A two-helix minibinder for a Fusarium protein

The starting design is a 66-residue minibinder that lays two helices against a mostly helical surface of its target, a transcription factor domain-containing protein from the Fusarium fujikuroi species complex.

Target, possibly a single domain of the protein: MAALARRYRSQETLGLAFKEFSTALEQTNARLADPATATLNATLGAVFTLGLFESIVSTGQENINSWAAHTLGTIALLRLRGLQQFGDILSRRIHIHAAYNIRISCINRAVEVPQDLIQLEEDFYEAFNFPQAVRDHYSIMNRTCSSNAEFKNGLTTELIYGAIEAKRDTDLFIQGFSPSASPV

Starting binder: DDDDEDREEERKFIERLLKLFFKIAAIIRQRRRERDDDDDDDAKLKIQEYIAKFLFEILIDLEKQV

Modelled complex:
């Protein structure tokens, strides 16, 4: 009786979550179709939230396909947001987080980092001086993803040391591009 | 004003995302109670905590725009 009651409550909770997901998905699609709202931070936050929901409820091949579509869509949105996303602390933080989380997801799934992300970062590095330690760490993560795809290797000493250095330089990068407190 | 209406619509959108997020969190906690606590759910919980922080920071940033 107690196990059946827990399963019923779990199904009810999931049903309520699907309801909220459907509404949020419709609103997010509308925002993505409108250039005035597509590049807002809340729109990217919605993409993250919807992606997390799908990762929880999808299984097997459906999960892989959903993850791939979501990941490519996120990359396209990061490119659409343009160089102005590096103009304030919050927008810089979410960009770096998105790029990092895509890589962590690739490592966990033993798949290569999408070329679209690599190309986006190469294009933006010419226009924006990313710290070398971050660029080096992303290069190590890319190689780890390729190795995991072929041999399913775990973390390496090189990856661990690169992550420590990249975290330090990422924190400095975020602080160094904070706008001065000037009113307009 | 039109700016106030746009800000209120953005606020309502962010609040809906937080509502969905908390329902996701409830699902993750339920799944941890039903199985071992040493797998990919720990990584999902960390991602969940980050998303919540991000959504709250957007909401705070929106409230500062006057």

The binder's first helix sets Phe13, Leu17, Leu20 and Ile24 against a largely nonpolar strip that includes target Phe21, Ala42, Ala46 and Phe53. Its second helix reaches target Phe48, Leu90, Ile94 and His97. Salt bridges join the binder to target Glu20, Arg31 and Arg93.

Every structure and outcome described here is computed, and none is measured. Each variant carries mutations in the binder and is compared with the reference, the best design up to that point.

1. What does I24L do? Binder Ile24, in the first helix, rests against target Leu52, Phe53 and Ile56. The variant scores level with the starting design, which remains the reference. Leucine meets the same residues, suggesting that this hydrophobic patch accepts either branching pattern.

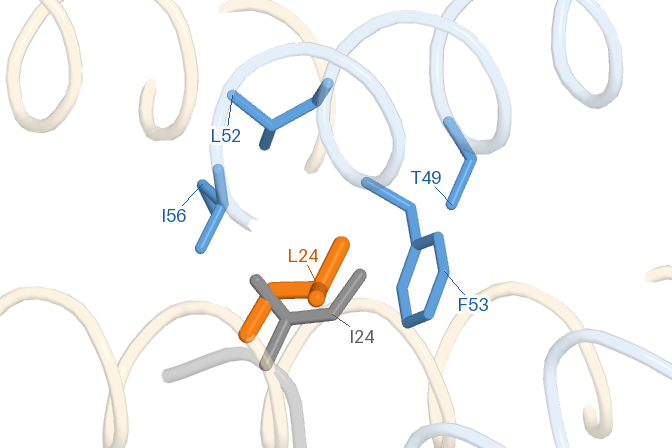
I24L beside target Thr49, Leu52, Phe53 and Ile56, with the old side chain in gray, the new one in orange and the target's residues in blue. Here and below, any dashes link polar atoms that lie close in one sampled model; only those that persist from model to model count as bonds in the text.

2. How do E10F and I58V fare together? Binder Glu10 forms a salt bridge with target Arg31, while Ile58, in the second helix, contacts target Asn41, Ala42 and Leu90. The pair is predicted to diminish binding and is dropped. No reliable pose emerges. Losing the charge pair or shortening a packed side chain could each be costly, but their effects cannot be separated.

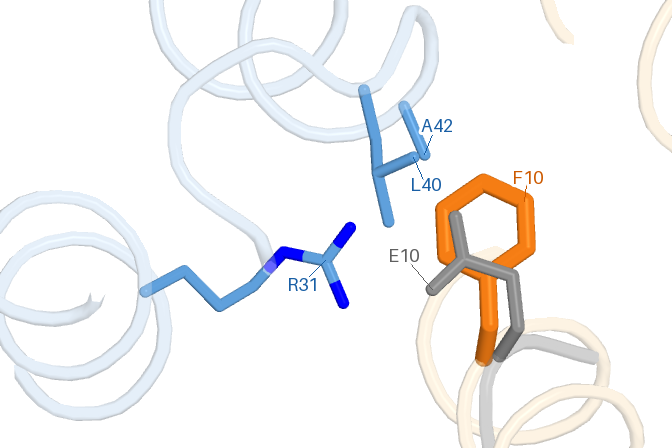
E10F, overlaid on the earlier pose, with target Arg31, Leu40 and Ala42.

3. What follows from F13H with I24N? Binder Phe13 nestles among target Gln27, Arg31, Ala42 and Ala46, and Ile24 covers target Leu52, Phe53 and Ile56. This variant scores below the reference and is set aside. Its placement on the target is uncertain. Both mutations put polar groups where hydrocarbon was packed, a plausible cost, though either could be responsible.

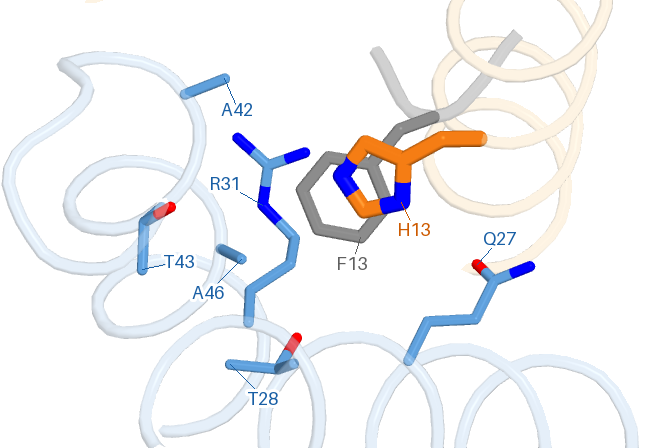
F13H, overlaid on the earlier pose, among target Gln27, Arg31, Ala42 and Ala46.

4. Does E57D make a difference? Binder Glu57, in the second helix, pairs with target Arg93. Predicted binding is essentially unchanged, so the reference stands. The shorter aspartate still makes the salt bridge, which suggests that the negative charge matters more here than the reach.

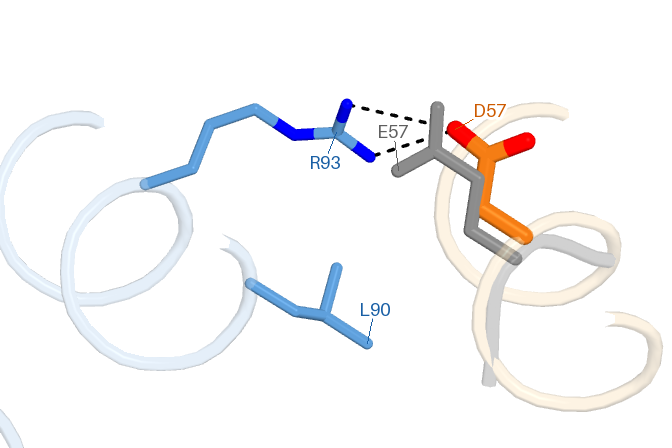
E57D near target Leu90 and Arg93.

5. What happens with F13K? The ring of binder Phe13 lies between target Ala42 and Ala46 on one side and Gln27 and Arg31 on the other. The mutation is computed to be unfavorable and is not kept. The variant cannot be placed with confidence. Lysine probably fails to replace the ring's broad packing surface, and it would bring a positive charge near target Arg31.

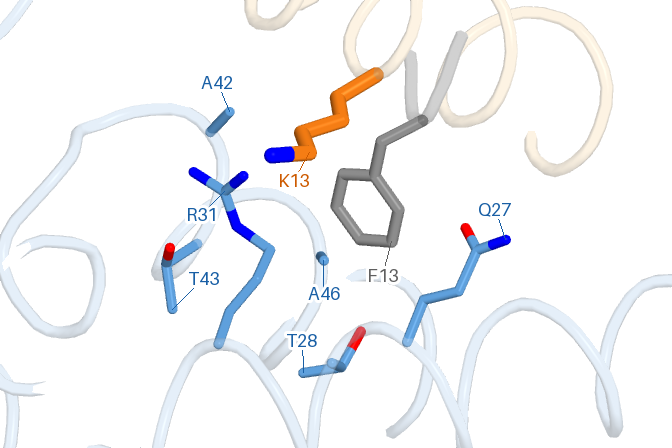
F13K with target Gln27, Thr28, Arg31, Ala42 and Ala46.

6. How does K23R compare? Binder Lys23, in the first helix, lies along target Leu16, Ala17 and Glu20. The mutation is predicted to boost binding, and the variant becomes the reference. Arginine touches the same residues, so the contacts do not explain the gain. Its broad, flat charged group may simply fit better beside the target's glutamate.

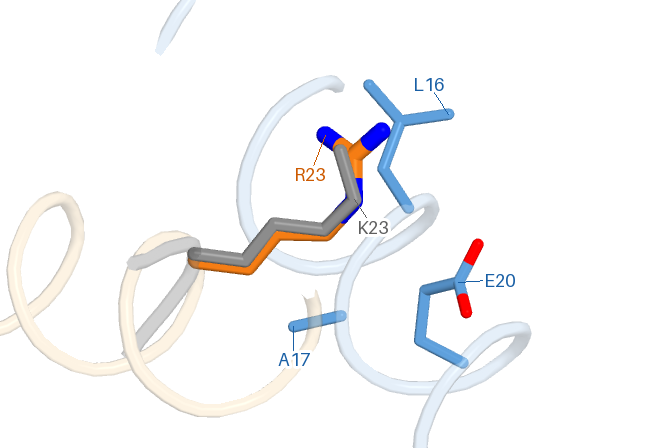
K23R alongside target Leu16, Ala17 and Glu20.

7. What is the effect of L20N? Binder Leu20 sits midway along the first helix's contact face, against target Glu20, Phe21 and Thr49. The variant scores far below the reference and is discarded. No dependable pose is found. An amide in this largely nonpolar spot would likely give up water without finding good hydrogen-bond partners, while also losing leucine's packing.

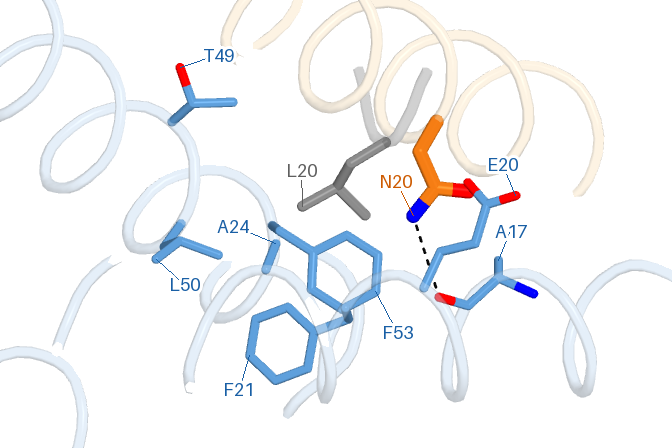
L20N amid target Glu20, Phe21, Thr49 and Phe53.

8. Where does R16Q leave the design? Binder Arg16 makes a salt bridge with target Glu20, touches Thr23 and hydrogen-bonds to Gln27. The mutation is computed to be about neutral, and arginine stays. Glutamine hydrogen-bonds to both the side chain and backbone of target Glu20 and leans on Thr23 and Ala24. These contacts may make up for the lost charge pair.

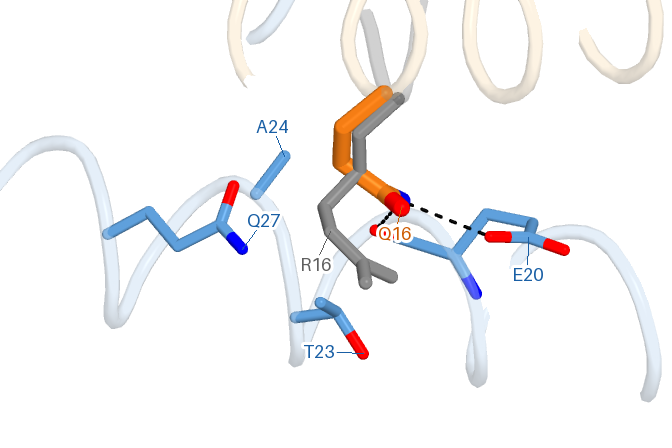
R16Q with target Glu20, Thr23, Ala24 and Gln27.

9. What comes of combining L17Y and I27F? In the first helix, binder Leu17 touches target Ala46, and Ile27 touches target Leu14. The variant is expected to be a weaker binder and is not carried forward. Tyrosine contacts target Ala24, Ala46, Thr49 and Leu50 and hydrogen-bonds to Thr28 and the Ala24 backbone, while phenylalanine meets target Thr13, Leu14 and Ile56. The second helix, however, loses its contacts with target Asn41, Gly45 and Phe48. The added bulk may disturb its seating, though neither mutation can be singled out.

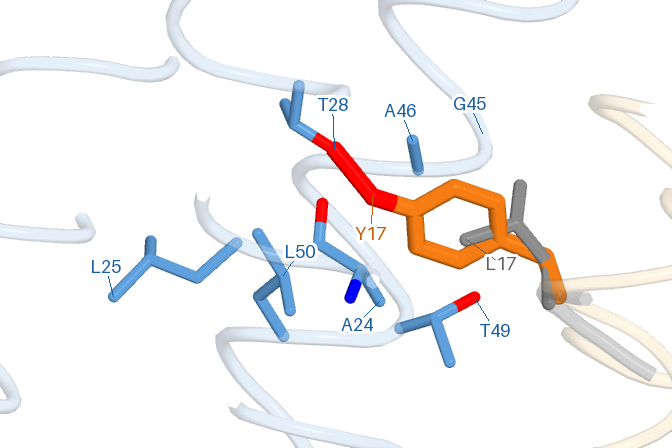
L17Y among target Ala24, Thr28, Ala46, Thr49 and Leu50.

10. How does I24M perform? Binder Ile24 still faces target Leu52, Phe53 and Ile56. The variant scores about even with the reference, so isoleucine is retained. Methionine covers the same patch, as leucine did. The site appears to accept various nonpolar side chains of roughly this size.

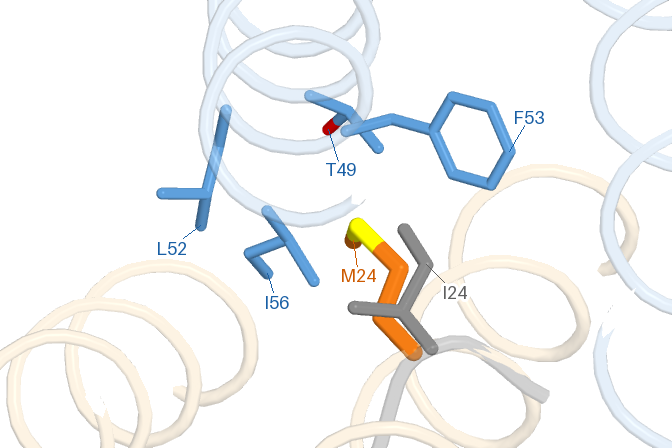
I24M against target Thr49, Leu52, Phe53 and Ile56.

11. What does L17D bring? Binder Leu17 rests on the methyl group of target Ala46. The mutation is predicted to diminish binding, and the reference holds. Aspartate keeps that contact and adds a hydrogen bond to target Thr49, while binder Ile51 loses touch with target Leu52. The new bond probably does not repay the cost of placing a charge in mostly nonpolar surroundings.

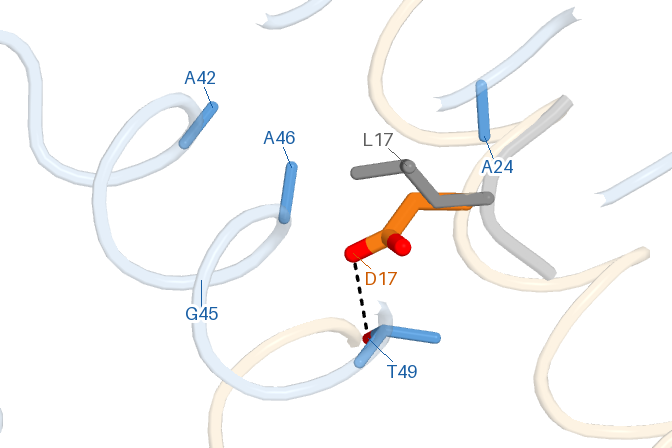
L17D near target Ala42, Gly45, Ala46 and Thr49.

12. What results from I47V with F54V? In the second helix, binder Ile47 only grazes target Leu52 and Asn101, and Phe54 contacts target Ile94. The variant scores above the reference and takes its place. Val47 remains on the fringe, while Val54 reaches target Phe48 and His97 as well as Ile94. A smaller side chain may let the helix settle closer, but the credit belongs to the pair, since neither mutation is tried alone.

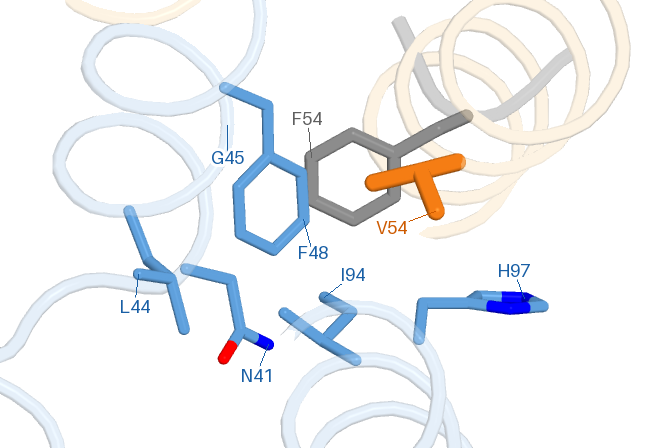
F54V with target Phe48, Ile94 and His97.

13. What does F13K do in this newer reference? Binder Phe13 still contacts target Gln27, Arg31, Ala42 and Ala46. The variant is expected to be a much weaker binder and is rejected. Once again it has no trustworthy pose. The mutations adopted elsewhere apparently cannot make up for exchanging this ring for a charged chain.

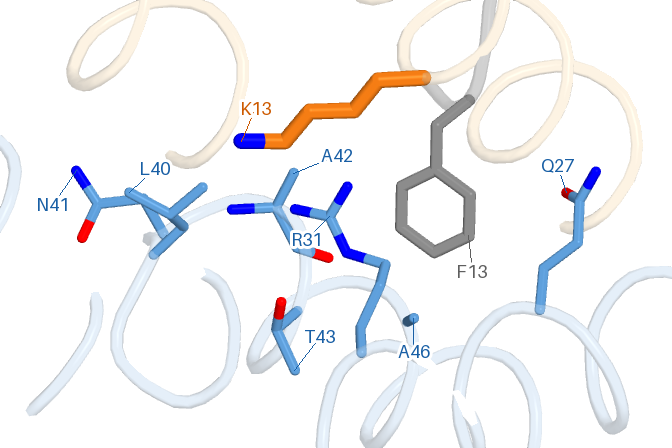
F13K, overlaid on the earlier pose, near target Gln27, Arg31, Ala42 and Ala46.

14. How does Y50F turn out? Binder Tyr50, in the second helix, lies against target His97. Removing its hydroxyl is computed to be favorable, giving a new reference. Phenylalanine keeps the His97 contact and adds target Phe48 and Asn101. The hydroxyl had no evident hydrogen-bond partner on the target, so the plain ring may tuck in more easily.

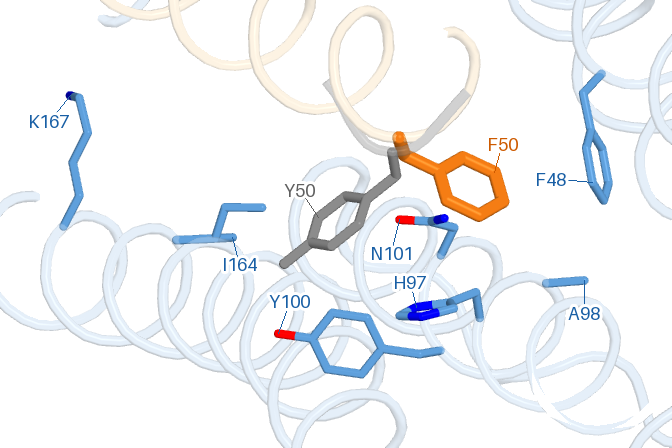
Y50F among target Phe48, His97, Tyr100 and Asn101.

15. What changes with I51Q? Binder Ile51 presses against target Phe48, Thr49 and Leu52. The variant is expected to be a stronger binder and becomes the reference. The pose shifts, and glutamine trades the old packing for a hydrogen bond to target Asn101. Binder Gln48 also gains a hydrogen bond to the backbone of target Ser55, while binder Phe50 leaves target Phe48. The gain may come from this resettling as much as from the glutamine's own bond.

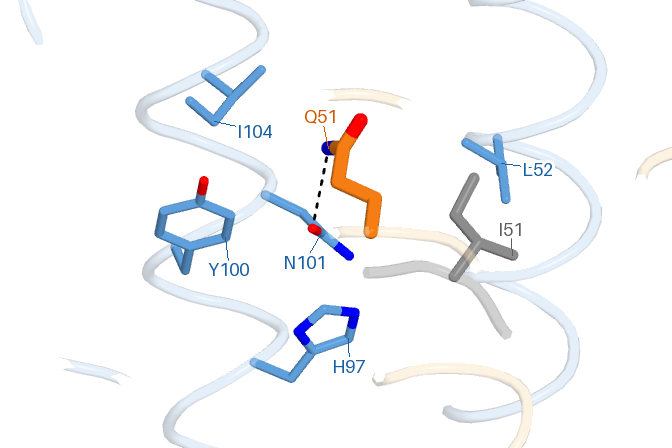
I51Q, with the old binder overlaid on the new pose, near target Leu52, His97, Asn101 and Ile104.

16. What about K19Q together with K44E? Binder Lys19, in the first helix, now just brushes target Glu20, and Lys44, in the second, touches Leu155 in a target loop. Predicted binding hardly moves, and neither mutation is kept. Gln19 stays marginal, and Glu44 only skims target Ser55 and Asn108. Target Glu20 swaps its salt bridge from binder Arg16 to Arg23. Both mutated positions seem peripheral, although opposing effects could cancel.

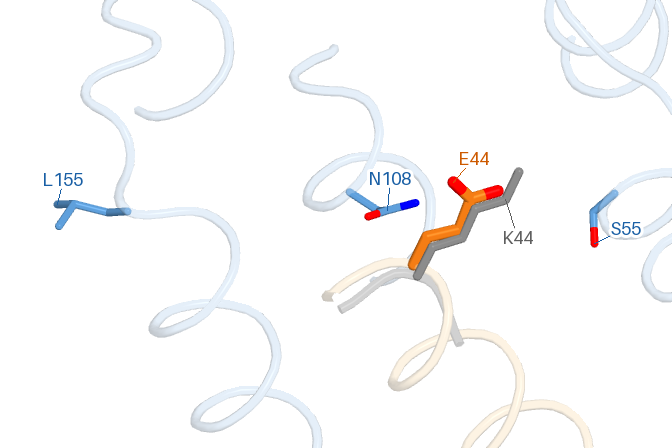
K44E near target Ser55, Asn108 and Leu155.

The best design overall is variant 15, which carries K23R, I47V, Y50F, I51Q and F54V. It scores far above the starting design, and its interface is predicted with confidence.

Final binder: DDDDEDREEERKFIERLLKLFFRIAAIIRQRRRERDDDDDDDAKLKVQEFQAKVLFEILIDLEKQV

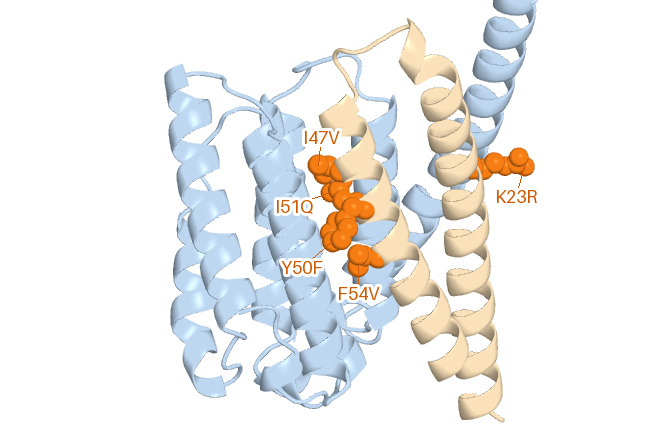
The whole final complex, with the target in pale blue, the binder in pale orange and the side chains that differ from the start as orange spheres.

What does this target want from a binder? On the first helix, the predictions favor a nonpolar face: phenylalanine at 13 over target Ala42 and Ala46, leucine at 17 on Ala46, and leucine at 20 against Phe21 and Thr49. Position 24, by target Leu52 and Phe53, accepts isoleucine, leucine or methionine. Beside target Glu20, arginine is preferred to lysine at 23, while arginine or glutamine serves at 16.

On the second helix, they favor the paired valines at 47 and 54, phenylalanine at 50 and glutamine at 51. In the final pose, binder Val47 meets target Ile104, Leu155 and Ile160, and Val54 meets target His97 and Lys167. Binder Phe50 lies against target Tyr100, Ile164 and Lys167, and Gln51 hydrogen-bonds to target Asn101. An acidic residue at 57 pairs with target Arg93. Binder Glu10 and Ile58 are worth keeping, though they are only changed together.

The predictions argue most strongly against lysine at 13 and asparagine at 20. They also disfavor aspartate at 17 and the combination of larger aromatics at 17 and 27, even though both variants make new hydrogen bonds.